Student: What is the target, and where does the binder sit?

Tutor: It is a putative transcriptional regulator with C-terminal CBS domains from Alphaproteobacteria, possibly just one domain of it. The site combines an N-terminal strand, the following helix and the far end of the chain. All structures and binding effects here are computed, not measured.

Student: The target sequence is: MQPMDLIARNEAQLAASLRRFRKKAGLTQADVGRAVQMRQATISELEAGSGAKLETLFAVLSALNLELVVRPRDANADIALEDLF

The starting nanobody is: QVQLVESGGGLVQAGGSLRLSCAASGFTSDIIEMRWYRQAPGKEREWVAAIKVGDGSTYYADSVKGRFTISRDNAKNTVYLQMNSLKPEDTAVYYCNVLRKTSEGVIEEYWGQGTQVTVSA

Here is the predicted structure of the unmutated complex.
């Protein structure tokens, strides 16, 4: 069985998920950069979880045929500090 | 590989009890959270209960507090939902849900196939 969704509760988790989807699509960071008219270094910084513009995030999501879903966190009353960073 | 298999559903009279099980196989020691959801006909799926693997903390929706208990068998990667004092409004398909965190830092969500619980008046 394959996972239904990947969950991102912070920048690092989102970055790791994007890296997985890019690799599953057989694309290099340079390939994605060319598709969205950005430098490979910009894609690398996004996938490192070190802060990126929302514009960069949505361009990459589009290039990977992905969308964001915003939903409540029903099960975690005690938010771990790692989820914030 | 990875599989989630629910069992223990069935037909029970109001006031009765059922124990649901979800066996999570093919997961290594990377499960971080196990949860139960339910969906009644014509309604949105709703969260019921959760257990965090790390510290064993349990959480419940208000509608089931005091009646349902979530527990886990660490040795078997199996989560249970003990449902007591069942009411007709508890009738739903109950789904097992698991979160795992991979070594790459990805959080994966997995859903079981569901087990039917029917509570007759």
């Amino acid at each position: 069985m394959q996972p239904m969704d990947l969950i991102a509760r912070n920048e690092a988790q989102l970055a790791a998920s994007l890296r997985r989807f890019r690799k599953k699509a057989g694309l290099t960071q340079a390939d994605v950069g060319r598709a969205v008219q950005m430098r490979q270094a910009t894609i690398s910084e996004l996938e490192a979880g070190s802060g990126a513009k929302l514009e960069t995030l949505f361009a990459v999501l589009s290039a990977l045929n992905l969308e964001l879903v915003v939903r409540p966190r029903d099960a975690n009353a005690d938010i771990a500090l790692e989820d914030l960073f | 590989q990875v599989q989630l298999v629910e069992s223990g559903g069935g037909l029970v009279q109001a006031g009765g009890s059922l124990r649901l099980s979800c066996a999570a196989s093919g997961f290594t020691s990377d499960i971080i959270e196990m949860r139960w959801y339910r969906q009644a006909p014509g309604k949105e799926r709703e969260w019921v209960a959760a257990i965090k693997v790390g510290d064993g903390s349990t959480y419940y929706a208000d509608s089931v507090k005091g009646r349902f208990t979530i527990s886990r068998d660490n040795a078997k990667n199996t989560v249970y939902l003990q449902m007591n004092s069942l009411k007709p409004e508890d009738t739903a398909v109950y789904y097992c849900n698991v979160l795992r965190k991979t070594s790459e830092g990805v959080i994966e969500e997995y859903w079981g196939q569901g087990t039917q619980v029917t509570v007759s008046a």

How do they meet?

Tutor: The binder's CDR3 loop pairs backbone to backbone with the target's strand, while CDR2 reaches target Ala77 and Asp78. Every swap is in the binder, and each design is built on and compared with the reference, the best design so far.

Student: What does V106W+E109I do?

Tutor: In CDR3, Val106 rests against target Leu6, Ala16 and Arg20, while Glu109 pairs with the strand and forms a salt bridge to target Arg71. Predicted affinity is far lower. No reliable pose emerges, so crowding at 106 and a lost salt bridge are only possible explanations.

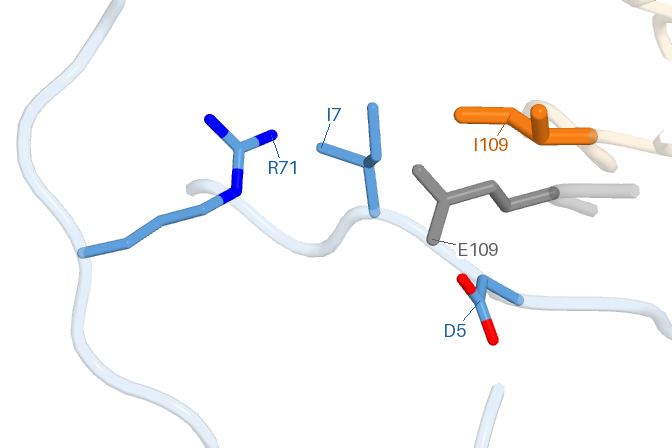
E109I beside target Asp5, Ile7 and Arg71, with the old side chain gray, the new one orange and the target's residues blue. Each close-up shows one of several predicted models, with close polar atoms joined by dashes; a bond that most other predictions lack is treated as absent in the text.

Student: And G105L+Y110L?

Tutor: Gly105 grazes target Gln13 and Ala16, and Tyr110 lies against target Met1, Gln2 and Pro3. The modelled interaction gets weaker. The binder's placement is uncertain, and neither leucine can be singled out.

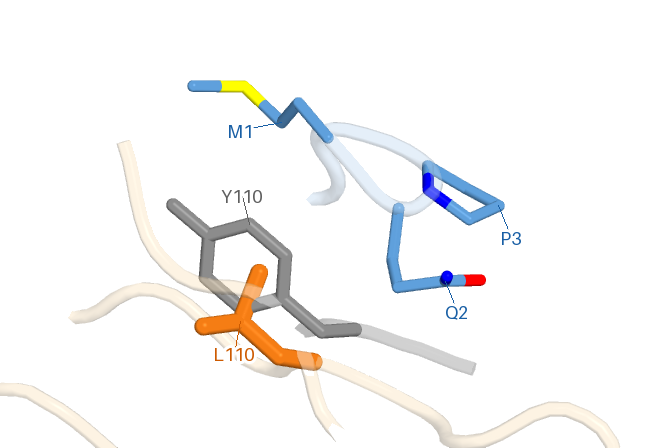
Y110L with target Met1, Gln2 and Pro3.

Student: What about L99F alone?

Tutor: Leu99, in CDR3, only brushes target Ile7 and Arg9. Predicted affinity is about the same, so the reference stays. Phenylalanine hardly reaches Ile7 either. The pose shifts, and binder Glu33 exchanges its salt bridge with target Arg9 for contact with Leu81, so gains and losses may cancel.

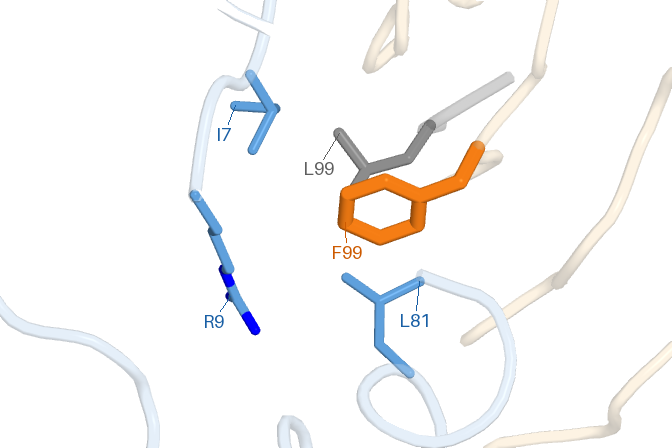
L99F near target Ile7, Arg9 and Leu81.

Student: How does I107N+Y110F fare?

Tutor: Ile107 pairs its backbone with target Ile7 and touches Gln13; Tyr110 covers the target's N-terminus. The pair is computed to be unfavorable. Losing nonpolar contact at 107 could matter, but there is no dependable pose to show it.

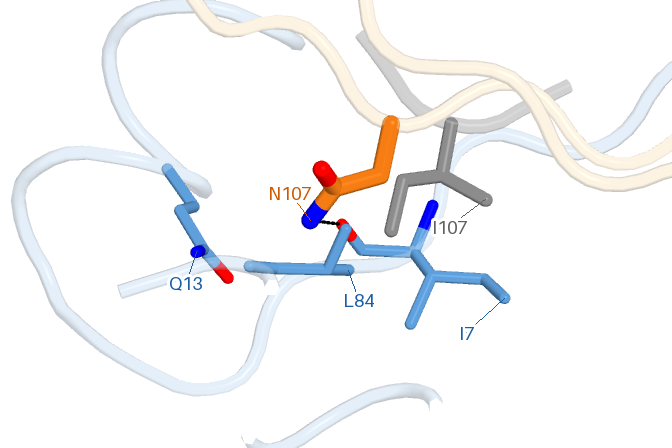
I107N among target Ile7, Gln13 and Leu84.

Student: What happens with E108W+Y110M?

Tutor: Glu108 touches target Pro3 and Leu6 and forms a salt bridge with Arg20, while Tyr110 also meets Pro3. Predicted affinity is lower. The new contacts are unclear, though tryptophan cannot supply the negative charge that complements that arginine.

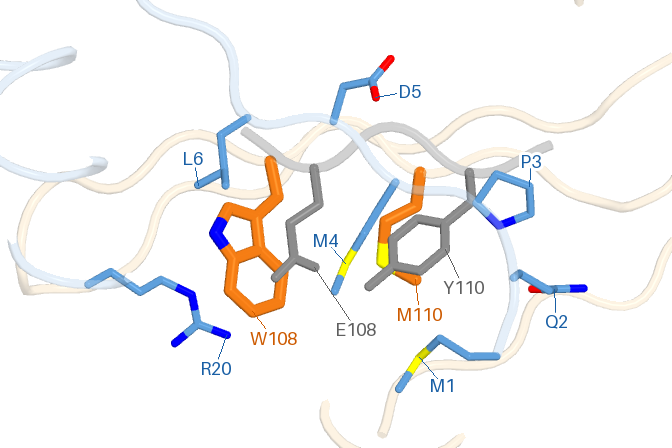
E108W+Y110M with target Met1 through Leu6 and Arg20.

Student: And L99F+E108P?

Tutor: Leu99 has little contact, whereas Glu108 spans the target's strand and Arg20. The modelled interaction gets much weaker, with no trustworthy pose. Since L99F alone is neutral, proline is the likely cause: it removes the charge and constrains a backbone that runs along the target's strand.

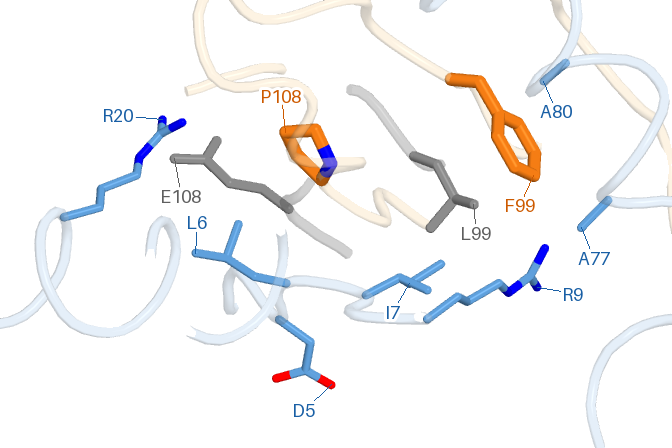
L99F+E108P with target residues including Leu6, Ile7, Arg9 and Arg20.

Student: What comes of Y59L+Y110R?

Tutor: Tyr59, in CDR2, leans on target Ala77, and Tyr110 on the target's first residues. Predicted affinity hardly moves, and neither swap is kept. In a shifted pose, Leu59 meets target Ile79, while Arg110 touches target Met4 and hydrogen-bonds to the Gln2 backbone. These may simply offset contacts lost at target Met1 and Arg9.

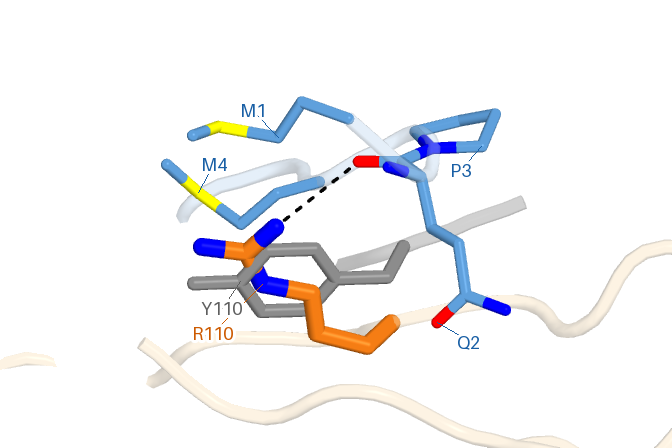
Y110R alongside target Met1, Gln2, Pro3 and Met4.

Student: How about K101H+V106D?

Tutor: Lys101 skims target Gln13 and Glu82, and Val106 sits against target Leu6, Ala16 and Arg20. This is computed to be strongly unfavorable. The pose is unresolved, but placing a carboxylate against leucine and alanine is plausibly costly, even with an arginine nearby.

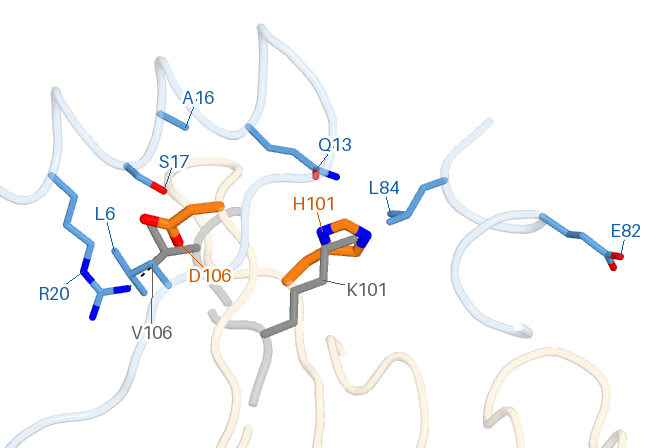
K101H+V106D with target residues including Leu6, Gln13, Ala16, Arg20 and Glu82.

Student: What does K52S+V106I give?

Tutor: Lys52, in CDR2, hydrogen-bonds to the backbone of target Asp78, and Val106 touches both the target's strand and its helix. Predicted affinity drops. Without a settled pose, serine's shorter reach and isoleucine's extra bulk both remain candidates.

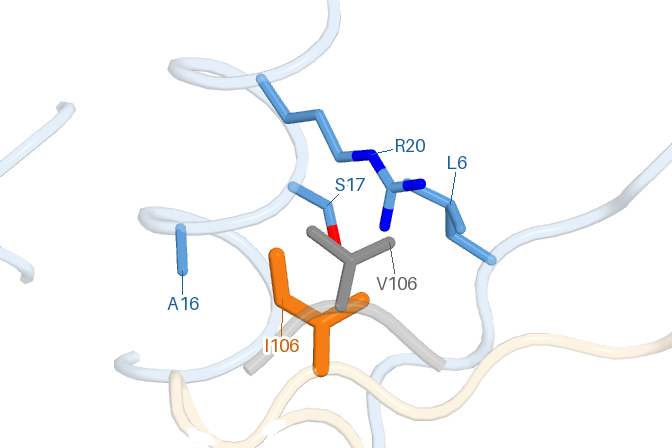
V106I by target Leu6, Ala16, Ser17 and Arg20.

Student: And I107N+Y110W?

Tutor: Ile107 contacts target Ile7 and Gln13, and Tyr110 target Met1 through Pro3. The modelled interaction is essentially unchanged, leaving the start as the reference. The pose shifts: Asn107 keeps the backbone pairing and adds hydrogen bonds to target Ile7 and Gln13, while Trp110 meets target Gln2 and Met4. Comparison with I107N+Y110F suggests that tryptophan suits 110 better than phenylalanine.

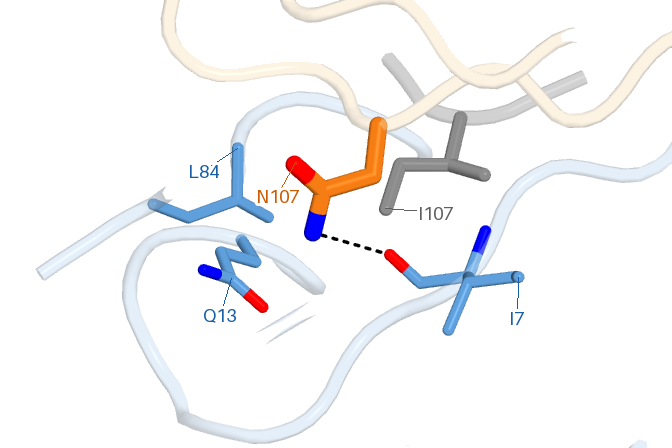
I107N with target Ile7, Gln13 and Leu84.

Student: What about I31H+Y110W?

Tutor: Ile31, in CDR1, has no lasting target contact, and Tyr110 again lies on the target's N-terminus. Predicted affinity is far higher, and this becomes the reference. Trp110 covers target Gln2, Pro3 and Met4, while His31 just reaches target Leu84. The binder shifts, bringing its Glu33 away from target Arg9 and against Ala80 and Leu81. The broader ring and the new seating may both help, but neither swap is tested alone.

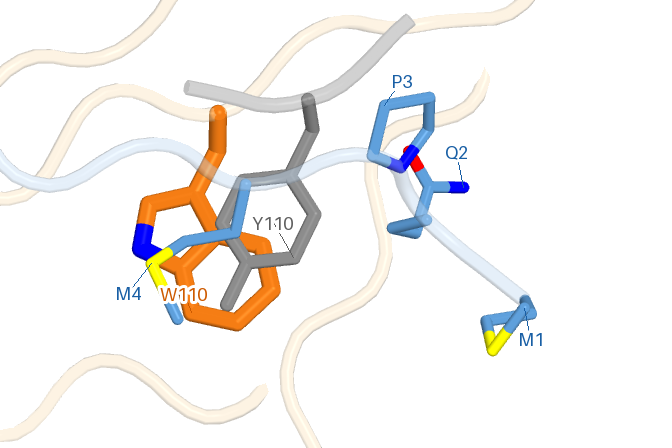
Y110W beside target Met1, Gln2, Pro3 and Met4.

Student: From there, what does H31M+V106W do?

Tutor: His31 lightly touches target Leu84, and Val106 still meets target Leu6, Ala16 and Arg20. The modelled interaction gets far weaker. Met31 finds no stable partner, and Trp106 keeps Ala16 and Arg20 but loses Leu6. The ring may be too large to settle between strand and helix, although losing histidine could contribute.

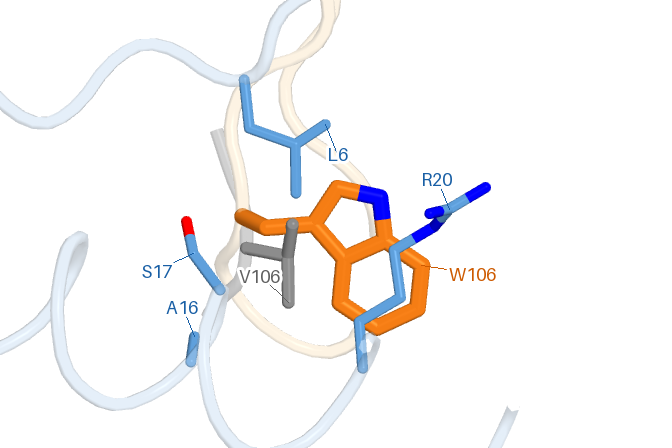
V106W near target Leu6, Ala16, Ser17 and Arg20.

Student: And R35S+T102S?

Tutor: Arg35, in CDR1, grazes target Ala77 and Leu81; Thr102, in CDR3, grazes target Arg20. The result is computed to be very unfavorable. Ser102 gains a hydrogen bond to Arg20, but Ser35 loses touch with the target, and binder Glu33, Trp47 and Lys52 each give up a contact on the target's C-terminal helix. Loosening there may outweigh the new bond.

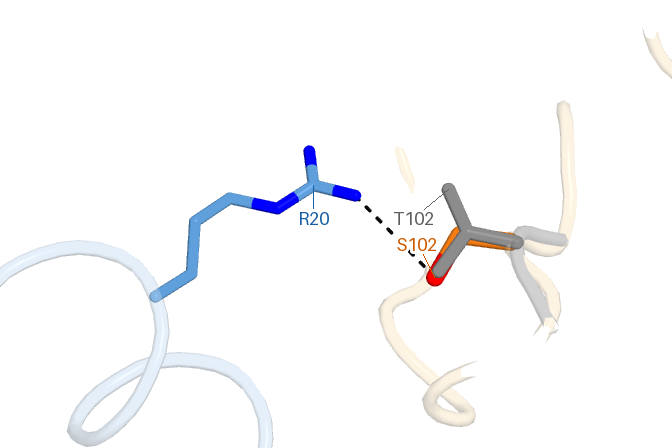
T102S and target Arg20.

Student: How does E33V turn out?

Tutor: Glu33, in CDR1, now lies against target Ala80 and Leu81. The modelled interaction gets stronger, and the swap joins the reference. Val33 touches Leu81, and binder Tyr59 gains target Ile79, though binder Lys52 loses a hydrogen bond. With its salt bridge already gone, glutamate probably suits this nonpolar surface less well than valine.

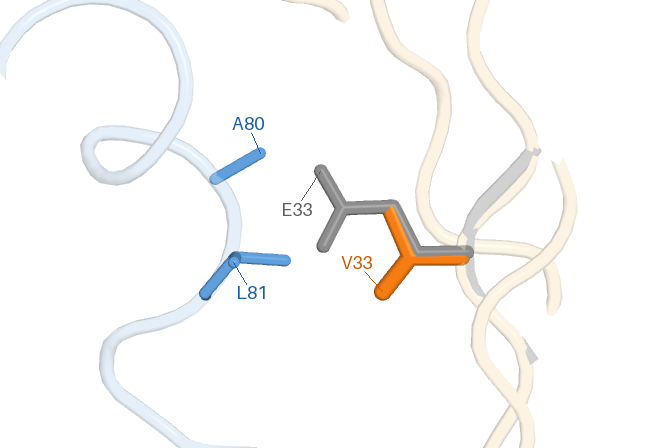
E33V next to target Ala80 and Leu81.

Student: What happens with R35Q+L99Y?

Tutor: Arg35 has faint contact with target Ala77 and Leu81, and Leu99 now rests on target Leu81 and Leu84. Predicted affinity is higher, so both swaps carry forward. Gln35 stays marginal, while Tyr99 touches target Ile7, Leu81, Leu84 and Phe85 and hydrogen-bonds to Arg71. A ring with a polar tip seems well matched to that mixed surface, though removing the charge at 35 may also help.

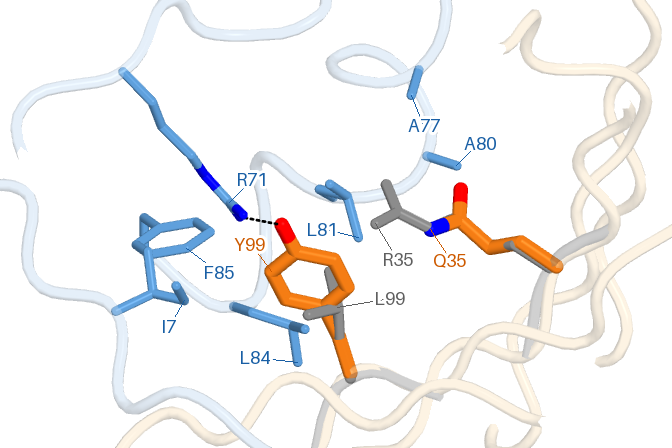
R35Q+L99Y with target residues including Ile7, Arg71, Leu81, Leu84 and Phe85.

Student: And V106Y+E109D?

Tutor: Val106 occupies its patch on target Leu6, Ala16 and Arg20. Glu109 pairs with the backbone of target Asp5, touches Ile7 and bridges to Arg71. Predicted affinity falls sharply. Both new residues keep those contacts, and Tyr106 adds a hydrogen bond to Arg20, but binder Glu108 loses its salt bridge there. Tyrosine may compete for the arginine, and the shorter Asp109 may press its charge closer to target Asp5.

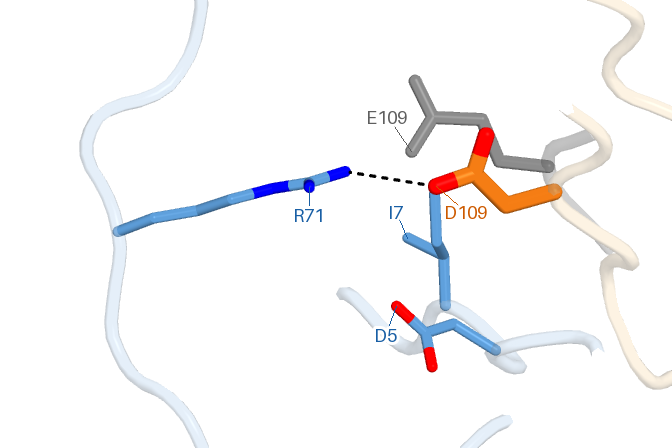
E109D with target Asp5, Ile7 and Arg71.

Student: What about E109Y alone?

Tutor: Glu109 sits between an opposite charge, target Arg71, and a like charge, target Asp5. The swap is computed to be highly unfavorable. Tyr109 retains the backbone pairing and contact with target Ile7, but the salt bridge disappears, along with some binder contacts on the target's C-terminal helix. The bridge apparently matters more than relief from repulsion.

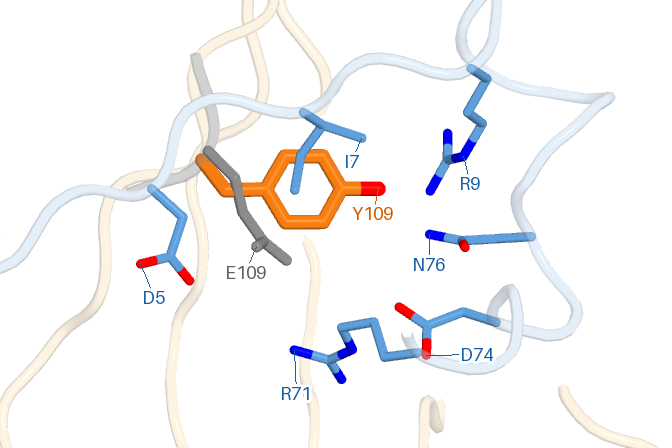
E109Y among target Asp5, Ile7, Arg9, Arg71, Asp74 and Asn76.

Student: What does T102P+G105S do?

Tutor: Thr102 brushes target Arg20, and Gly105 target Gln13 and Ala16. The modelled interaction gets much weaker. Both new residues remain peripheral, yet binder Val106 loses target Leu6, binder Tyr99 loses target Phe85, and binder Lys101 loses its hydrogen bond to target Leu84. Adding proline and removing glycine restrict the backbone, which may reshape CDR3.

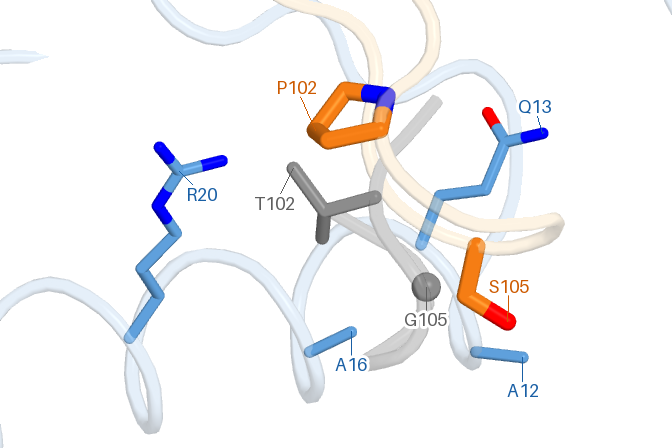
T102P+G105S near target Ala12, Gln13, Ala16 and Arg20.

Student: Which design is best overall?

Tutor: It is I31H+E33V+R35Q+L99Y+Y110W, with a confidently modelled interface and far higher predicted affinity than the start. Its sequence is: QVQLVESGGGLVQAGGSLRLSCAASGFTSDHIVMQWYRQAPGKEREWVAAIKVGDGSTYYADSVKGRFTISRDNAKNTVYLQMNSLKPEDTAVYYCNVYRKTSEGVIEEWWGQGTQVTVSA

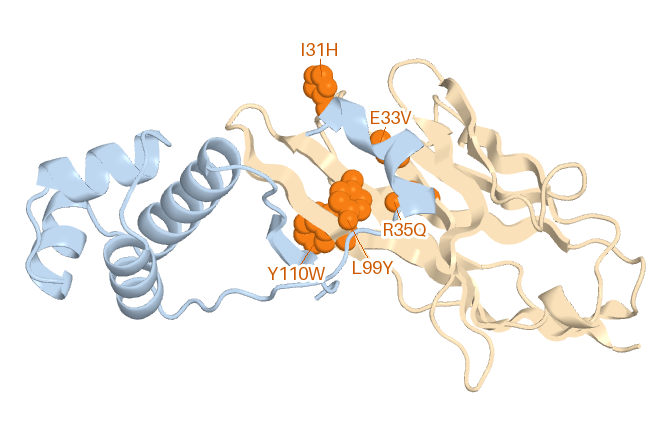
The whole final complex, with the target pale blue, the binder pale orange and side chains that differ from the start as orange spheres.

Student: So what does this target want from a binder?

Tutor: The predictions favor a CDR3 that pairs with the target's strand through binder Ile107 and Glu109. They favor compact, nonpolar valine at 106, glutamates at 108 and 109 facing target Arg20 and Arg71, and tryptophan at 110 against target Gln2 and Met4.

Around target Leu81 and Leu84, they favor nonpolar Val33 and aromatic Tyr99 on the binder, with the tyrosine also reaching target Arg71. Binder Lys52 adds a salt bridge to target Asp83, and binder Trp47 and Tyr59 rest on the same helix. Binder His31 and Gln35 arrive alongside other swaps, so their own value is uncertain.

The predictions disfavor designs that add bulk or charge at 106, remove either CDR3 glutamate facing an arginine, or put proline into that loop at 102 or 108, though most of this evidence comes from paired swaps.